# Replacements in a minibinder against methionine synthase

The starting design was an 87-residue helical minibinder modelled against a vitamin B12-independent methionine synthase from Bacillota, possibly one domain of the enzyme. All structures and binding outcomes described here were computed, not measured.

Target sequence: MNLGFDYSGLPTGIGSLPLTDPREATEFIMKKFADIPHWAQLPRAGEQEGFINQFIGPLTKVGLISVHGAKYYFNTDDQDWAARLGEFYAIYLAAAEGDDKALQYFAFPPDSAKGYYDFRKYLTEKGTGSARCLKGQISGLLSVGFALTDQNRRAAYYDPQIRDVLIKVLSMQGKLQARELAEFGLPVIIFVDDPGLYACGMSTHVTLKREEIIDELNAIFEQIHSAGAAVGVHSCAGMDWTILMESNLEIISFDAYEYFVSLASYSSELKQYMDRGGILAWGIVPTSEKLYQESAETLASLLGERLQALEGKGLDRDILLRQSLITPSCGTGLLTEELANKVYDITVQVSEKFRKGF

Starting design: MKKPPEDLNDKEVAEEFRRIKRRVEEEGRKAFSDPEFMFEVMDLLNGPQDNPKVLKYKWKLIEGYLFHGPKYFIKQIDKTIAELESQ

Two binder helices made most of the contacts. Helix 3 set Met38 and Phe39 against the target's Phe146. Helix 4 laid Trp59, Leu66 and Phe67 across a largely nonpolar surface including target Phe51, Ile52, Leu148 and Pro195. Each step altered the current lead, the best design up to that point.

## Step 1. Position 68

In this binder, p.His68Phe left predicted binding about the same. Histidine, on helix 4, had rested against target Phe51 and Leu334, and phenylalanine also reached Pro43 and Gly333. Elsewhere, binder Arg29 lost its salt bridge and binder Glu63 a hydrogen bond, perhaps offsetting the added packing. The starting design remained the lead.

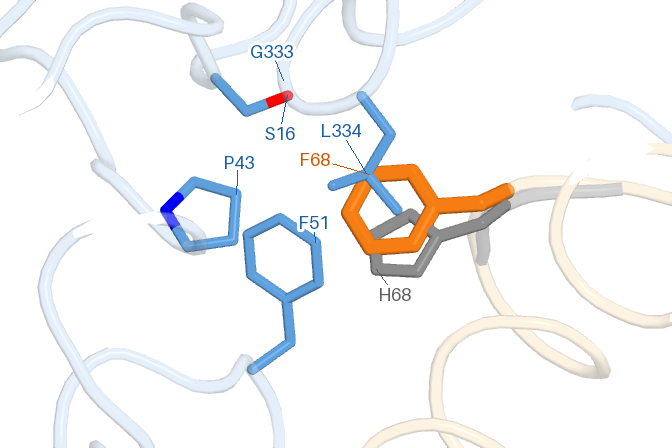
Binder p.His68Phe near target Pro43, Phe51 and Leu334, with the old side chain gray, the new one orange and target residues blue. Dashes in these pictures mark polar contacts in a single prediction; the text counts only contacts that most of the models share.

## Step 2. Positions 29, 36 and 55

With p.Arg29Phe, p.Glu36Gln and p.Leu55Ala present, the binder's predicted hold loosened sharply. Arg29 had paired with target Glu258, Glu36 had hydrogen-bonded to target Thr204 and His205, and Leu55 had leaned on target Lys71. Two charges and some nonpolar bulk disappeared together. The discarded variant could not be placed reliably, leaving the cause unresolved.

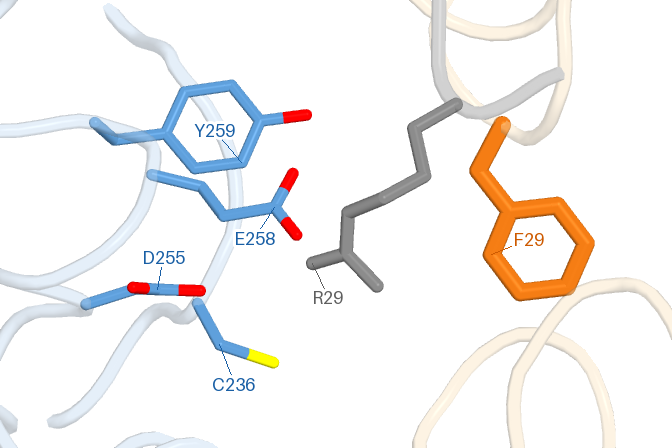
Binder p.Arg29Phe, overlaid on the earlier pose, near target Asp255, Glu258 and Tyr259.

## Step 3. Positions 32, 58 and 68

The verdict on p.Phe32Asp, p.Lys58Met and p.His68Leu was greatly reduced predicted binding. Asp32 kept the backbone hydrogen bond to target Tyr198, and Met58 settled against target Lys71. However, Leu68 retained only target Leu334, giving up Phe51, and binder Trp59 lost target Leu148. Removing two rings may have been costly, although these modest contact changes hardly explained so large a fall. The lead stood.

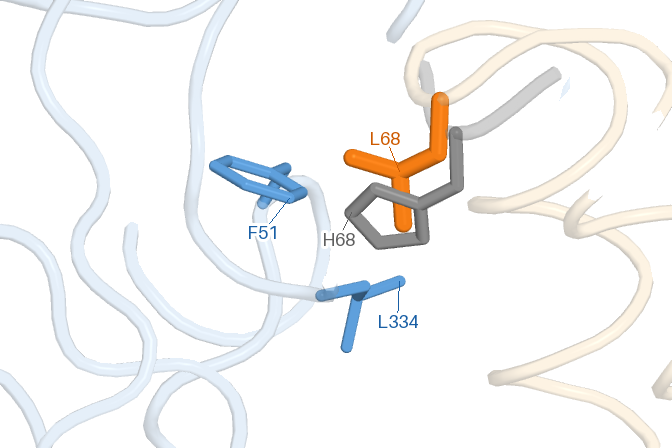
Binder p.His68Leu beside target Phe51 and Leu334.

## Step 4. Positions 39, 63 and 67

Together, p.Phe39Gln, p.Glu63Phe and p.Phe67Ile severely reduced predicted binding. Phe39 had packed against target Phe146, Tyr158 and Val206, a poor setting for polar glutamine. Glu63 had hydrogen-bonded to the backbone of target Phe51 and Ile52, which a phenyl ring cannot do. Phe67 had covered those same residues and Pro195. No dependable pose emerged, and the set was dropped.

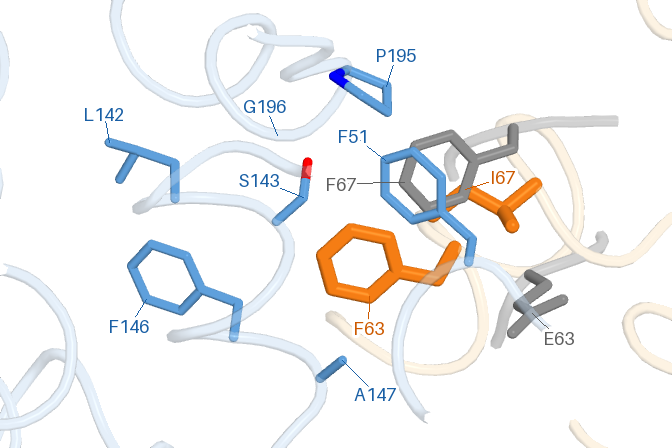
Binder p.Phe67Ile and p.Glu63Phe with target Phe51, Phe146 and Pro195.

## Step 5. Position 59

With p.Trp59Phe in place, the predicted grip held roughly steady. The smaller ring preserved tryptophan's contacts with target Ile52, Tyr72 and Leu148 and added Asn53. Either aromatic side chain apparently filled this site adequately. The lead kept tryptophan.

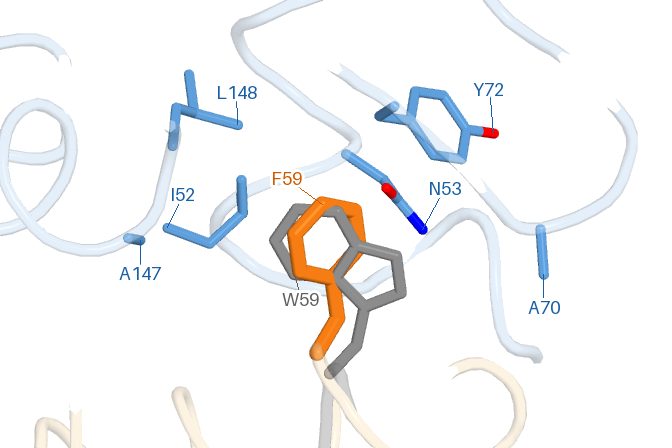
Binder p.Trp59Phe among target Ile52, Asn53, Tyr72 and Leu148.

## Step 6. Position 42

The verdict on p.Met42Phe was improved predicted binding. Methionine, on helix 3, had only grazed target Phe146, whereas phenylalanine packed against it. Binder Trp59 also gained target Ala147. The broad, rigid ring probably covered this nonpolar patch well enough to outweigh contacts lost at binder Arg29, Phe32 and Asn46. This variant became the current lead.

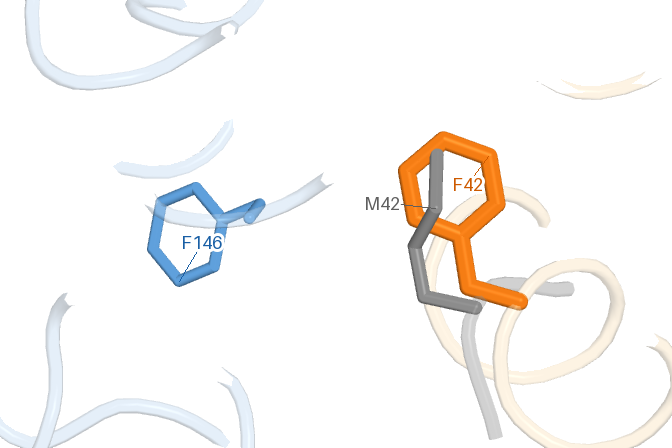
Binder p.Met42Phe next to target Phe146.

## Step 7. Positions 17, 35 and 68

In this binder, p.Phe17Leu, p.Pro35Gly and p.His68Phe boosted predicted binding. Neither residue at position 17 made lasting target contact. Glycine gave up proline's packing on target Ala199 and Met202, while Phe68 again reached target Pro43. Binder Phe32 and Asn46 came to rest on target Tyr198 and Thr149, respectively. Since p.His68Phe alone had been neutral in step 1, the gain may have depended on its partners or on Phe42. All three were carried forward.

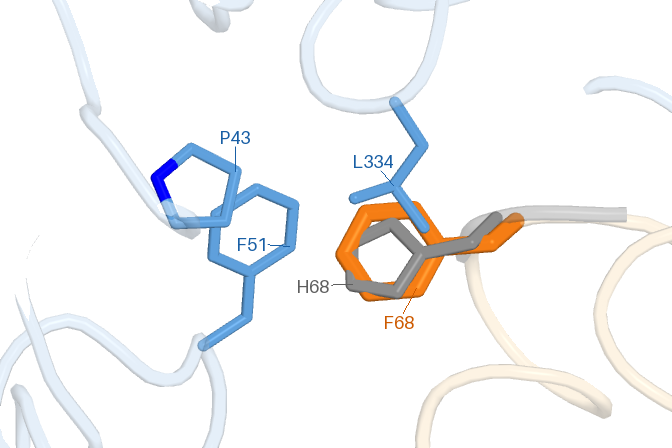
Binder p.His68Phe with target Pro43, Phe51 and Leu334.

## Step 8. Positions 29, 39 and 66

Once p.Arg29Leu, p.Phe39Arg and p.Leu66Ile were present, the predicted hold weakened drastically. Arg29 had lain against target Ala237, Phe39 against Phe146, Tyr158 and Ala199, and Leu66 against Ser143 and Pro195. A charge in Phe39's nonpolar site was a plausible cause, though isoleucine's different branching might also have mattered. The pose was uncertain, and nothing was retained.

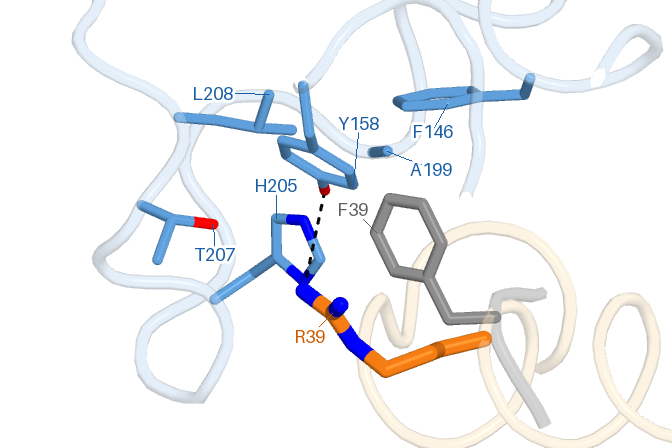
Binder p.Phe39Arg near target Phe146, Tyr158 and Ala199.

## Step 9. Position 34

The verdict on p.Asp34Ser was reduced predicted binding. This loop residue had merely brushed target Ser203, and serine brushed Tyr198 instead. Binder Phe32 lost its packing on target Tyr198, and binder Phe67 on target Ile52. Aspartate often stabilizes the start of a helix, so the effect may have been indirect, through helix 3. Asp34 stayed.

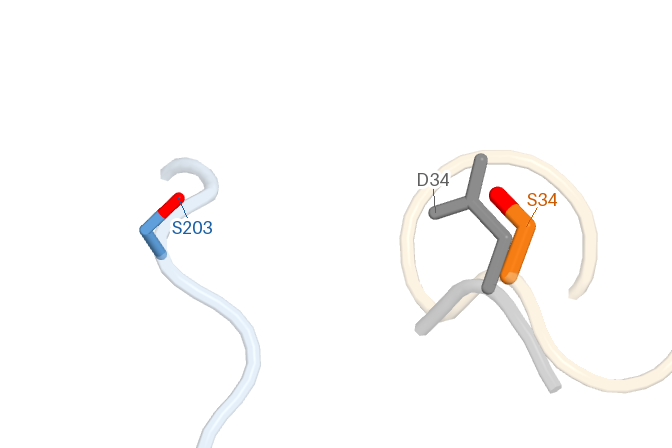
Binder p.Asp34Ser near target Ser203.

## Step 10. Positions 29, 39 and 42

In combination, p.Arg29Glu, p.Phe39Arg and p.Phe42Ala cut predicted binding steeply. Both phenylalanines had packed against target Phe146, so that patch presumably lost much of its cover. The charge at position 29, beside target Ala237, was also reversed. No reliable pose remained to distinguish these effects, and the lead was unchanged.

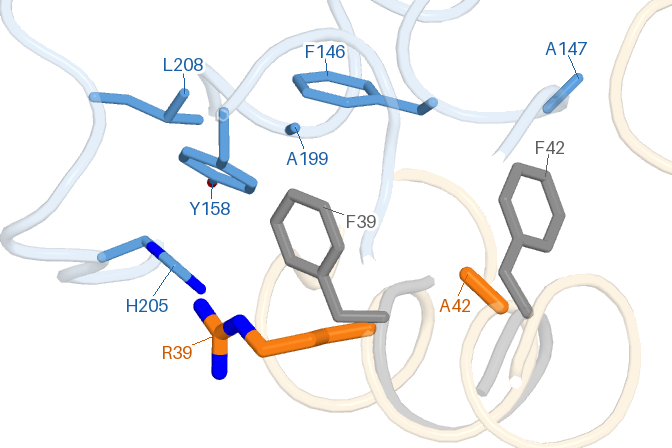
Binder p.Phe39Arg and p.Phe42Ala, overlaid on the earlier pose, around target Phe146, Ala147 and Tyr158.

## Step 11. Positions 36, 39 and 63

Given p.Glu36Thr, p.Phe39Tyr and p.Glu63Leu, the modelled hold slackened greatly. Glu36 had only skimmed the target loop around Thr204. Tyrosine kept the ring at position 39 but brought a hydroxyl toward target Phe146 and its neighbours, while leucine could not reproduce Glu63's hydrogen bonds to the target backbone. Either might have contributed. The variant had no trustworthy pose and was set aside.

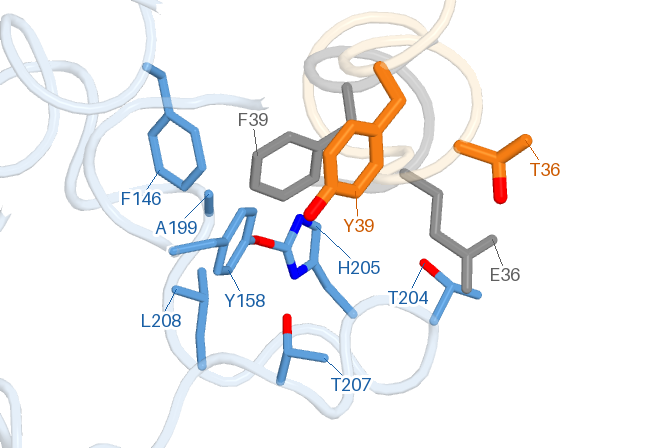
Binder p.Phe39Tyr and p.Glu36Thr near target Phe146, Thr204 and His205.

## Step 12. Position 47

The verdict on p.Gly47Ser was weaker predicted binding. Glycine, near the end of helix 3, had formed a backbone hydrogen bond with target Arg153. Serine scarcely met that arginine, and binder Glu6 lost contact with it too. Even a small side chain may have disturbed the local backbone geometry. Glycine was kept.

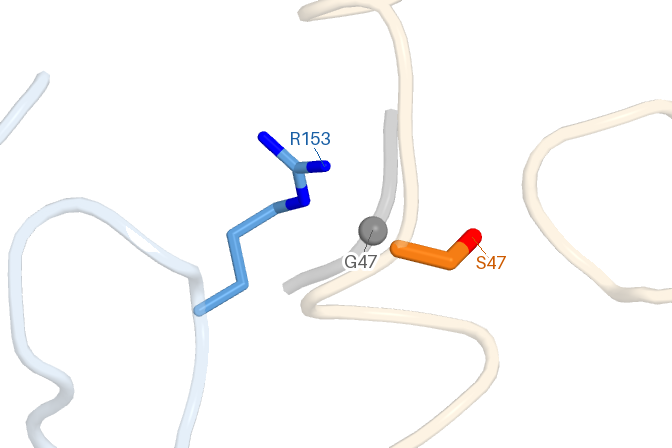
Binder p.Gly47Ser beside target Arg153.

## Step 13. Positions 35, 55 and 66

In this binder, p.Gly35Asn, p.Leu55Glu and p.Leu66Asn greatly reduced predicted binding. Asparagine added bulk where glycine had lightly touched target Tyr198 and Ala199. The leucines had packed on the target, Leu55 at Lys71 and Leu66 at Ser143 and Pro195, and polar substitutes probably suited that role poorly. The placement was too uncertain to check this, and the lead stood.

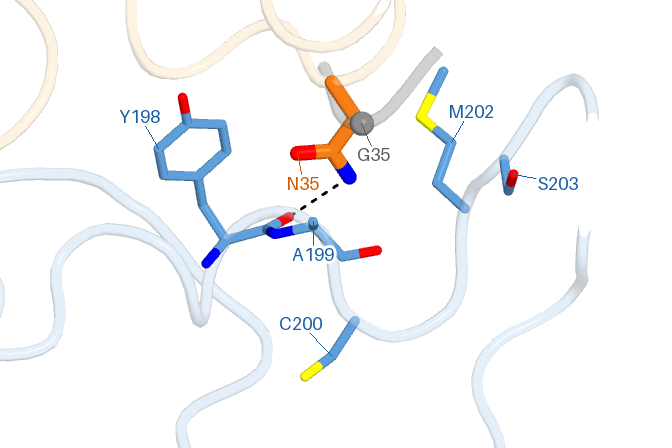
Binder p.Gly35Asn near target Tyr198, Ala199 and Ser203.

## Step 14. Positions 6, 48 and 72

With p.Glu6Arg, p.Pro48Asn and p.Tyr72His present, the predicted hold tightened. Glu6 had rested on target Arg153, but Arg6 made no persistent target contact, and neither did position 48 before or after. His72 retained tyrosine's contact with target Leu334. Binder Asp7 now formed a salt bridge with target Arg153 and binder Ser33 met target Gly238, although binder Phe39 lost target Tyr158. The benefit therefore seemed indirect and could not be assigned to one replacement. This variant became the current lead.

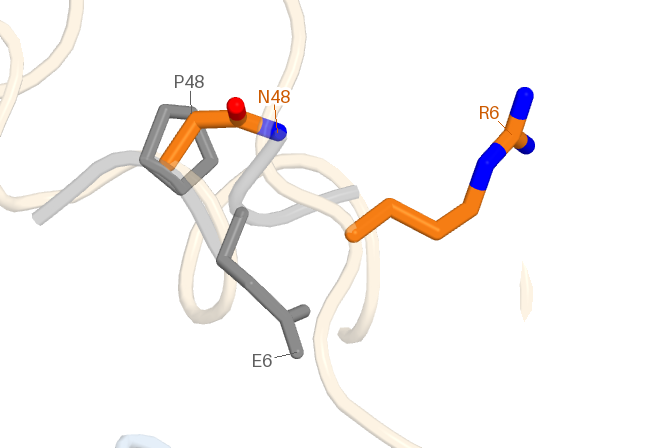
Binder p.Glu6Arg and p.Pro48Asn, with the old binder overlaid on the new pose and no target residue close enough to draw.

## Step 15. Positions 2, 29 and 32

The verdict on p.Lys2Asn, p.Arg29Asn and p.Phe32Tyr was essentially unchanged predicted binding. Asn2 gave up lysine's contact with target Tyr158. Asn29 traded packing on target Cys236 and Ala237 for hydrogen bonds to Glu258 and Tyr259, and Tyr32 still lay against target Tyr198. Gains and losses apparently balanced, suggesting that arginine was not essential at position 29. The lead was retained.

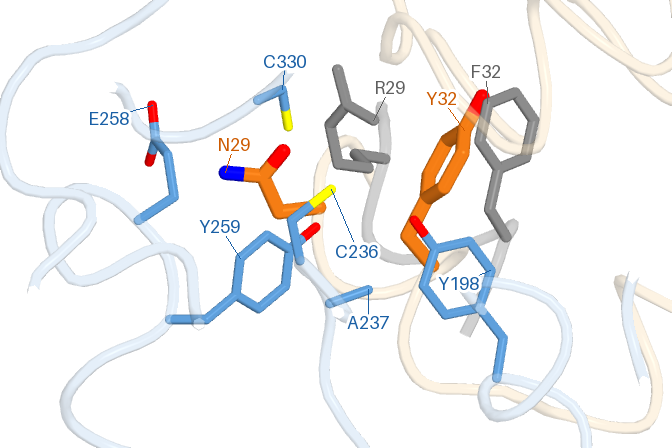
Binder p.Arg29Asn and p.Phe32Tyr with target Tyr198, Glu258 and Tyr259.

## Step 16. Position 67

In this binder, p.Phe67Leu did not appreciably alter predicted binding. Leucine kept target Phe51 but no longer reached Ile52 or Pro195. Binder Arg29 gained a salt bridge to target Asp255, and binder Lys58 a hydrogen bond to the backbone of target Ala147, possibly compensating. Phe67 stayed.

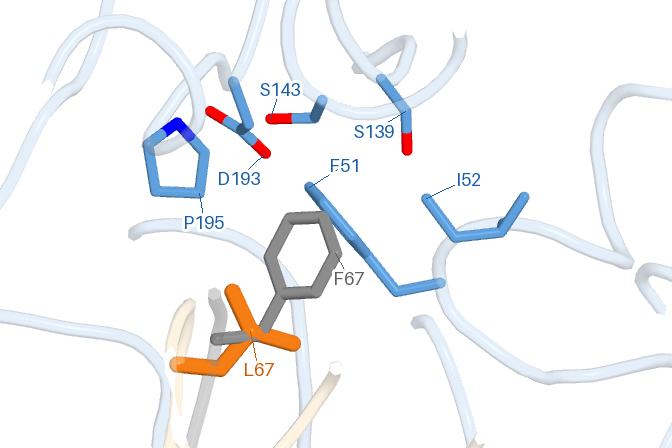
Binder p.Phe67Leu among target Phe51, Ile52 and Pro195.

## What the predictions favor

The best design came from step 14 and was predicted to bind far better than the start, with a confidently modelled interface. It carried p.Glu6Arg, p.Phe17Leu, p.Pro35Gly, p.Met42Phe, p.Pro48Asn, p.His68Phe and p.Tyr72His.

Final design: MKKPPRDLNDKEVAEELRRIKRRVEEEGRKAFSDGEFMFEVFDLLNGNQDNPKVLKYKWKLIEGYLFFGPKHFIKQIDKTIAELESQ

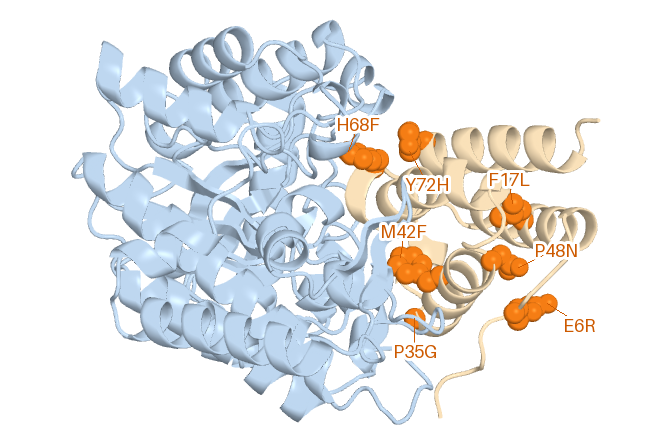
The final complex, with the target pale blue, the binder pale orange and side chains differing from the start as orange spheres.

The predictions favored nonpolar cover of target Phe146 by binder Met38, Phe39 and Phe42; p.Met42Phe was the only replacement to help on its own. On helix 4, they accepted tryptophan or phenylalanine at position 59 and phenylalanine or leucine at 67. Phe68 bridged target Pro43, Phe51 and Leu334, though its separate benefit was unproven.

Around this core, the favored design placed binder Glu63 against the backbone of target Phe51 and Ile52, and paired binder Asp7 and Asp50 with target Arg153 and Lys71, respectively. The models preferred Asp34 and Gly47 to serine at either position. They also argued for leaving binder Phe39, Leu55, Glu63 and Leu66 alone: every variant altering one fared far worse, although always alongside other replacements. Above all, they suggested keeping charged and polar side chains out of the nonpolar sites at binder positions 39 and 66.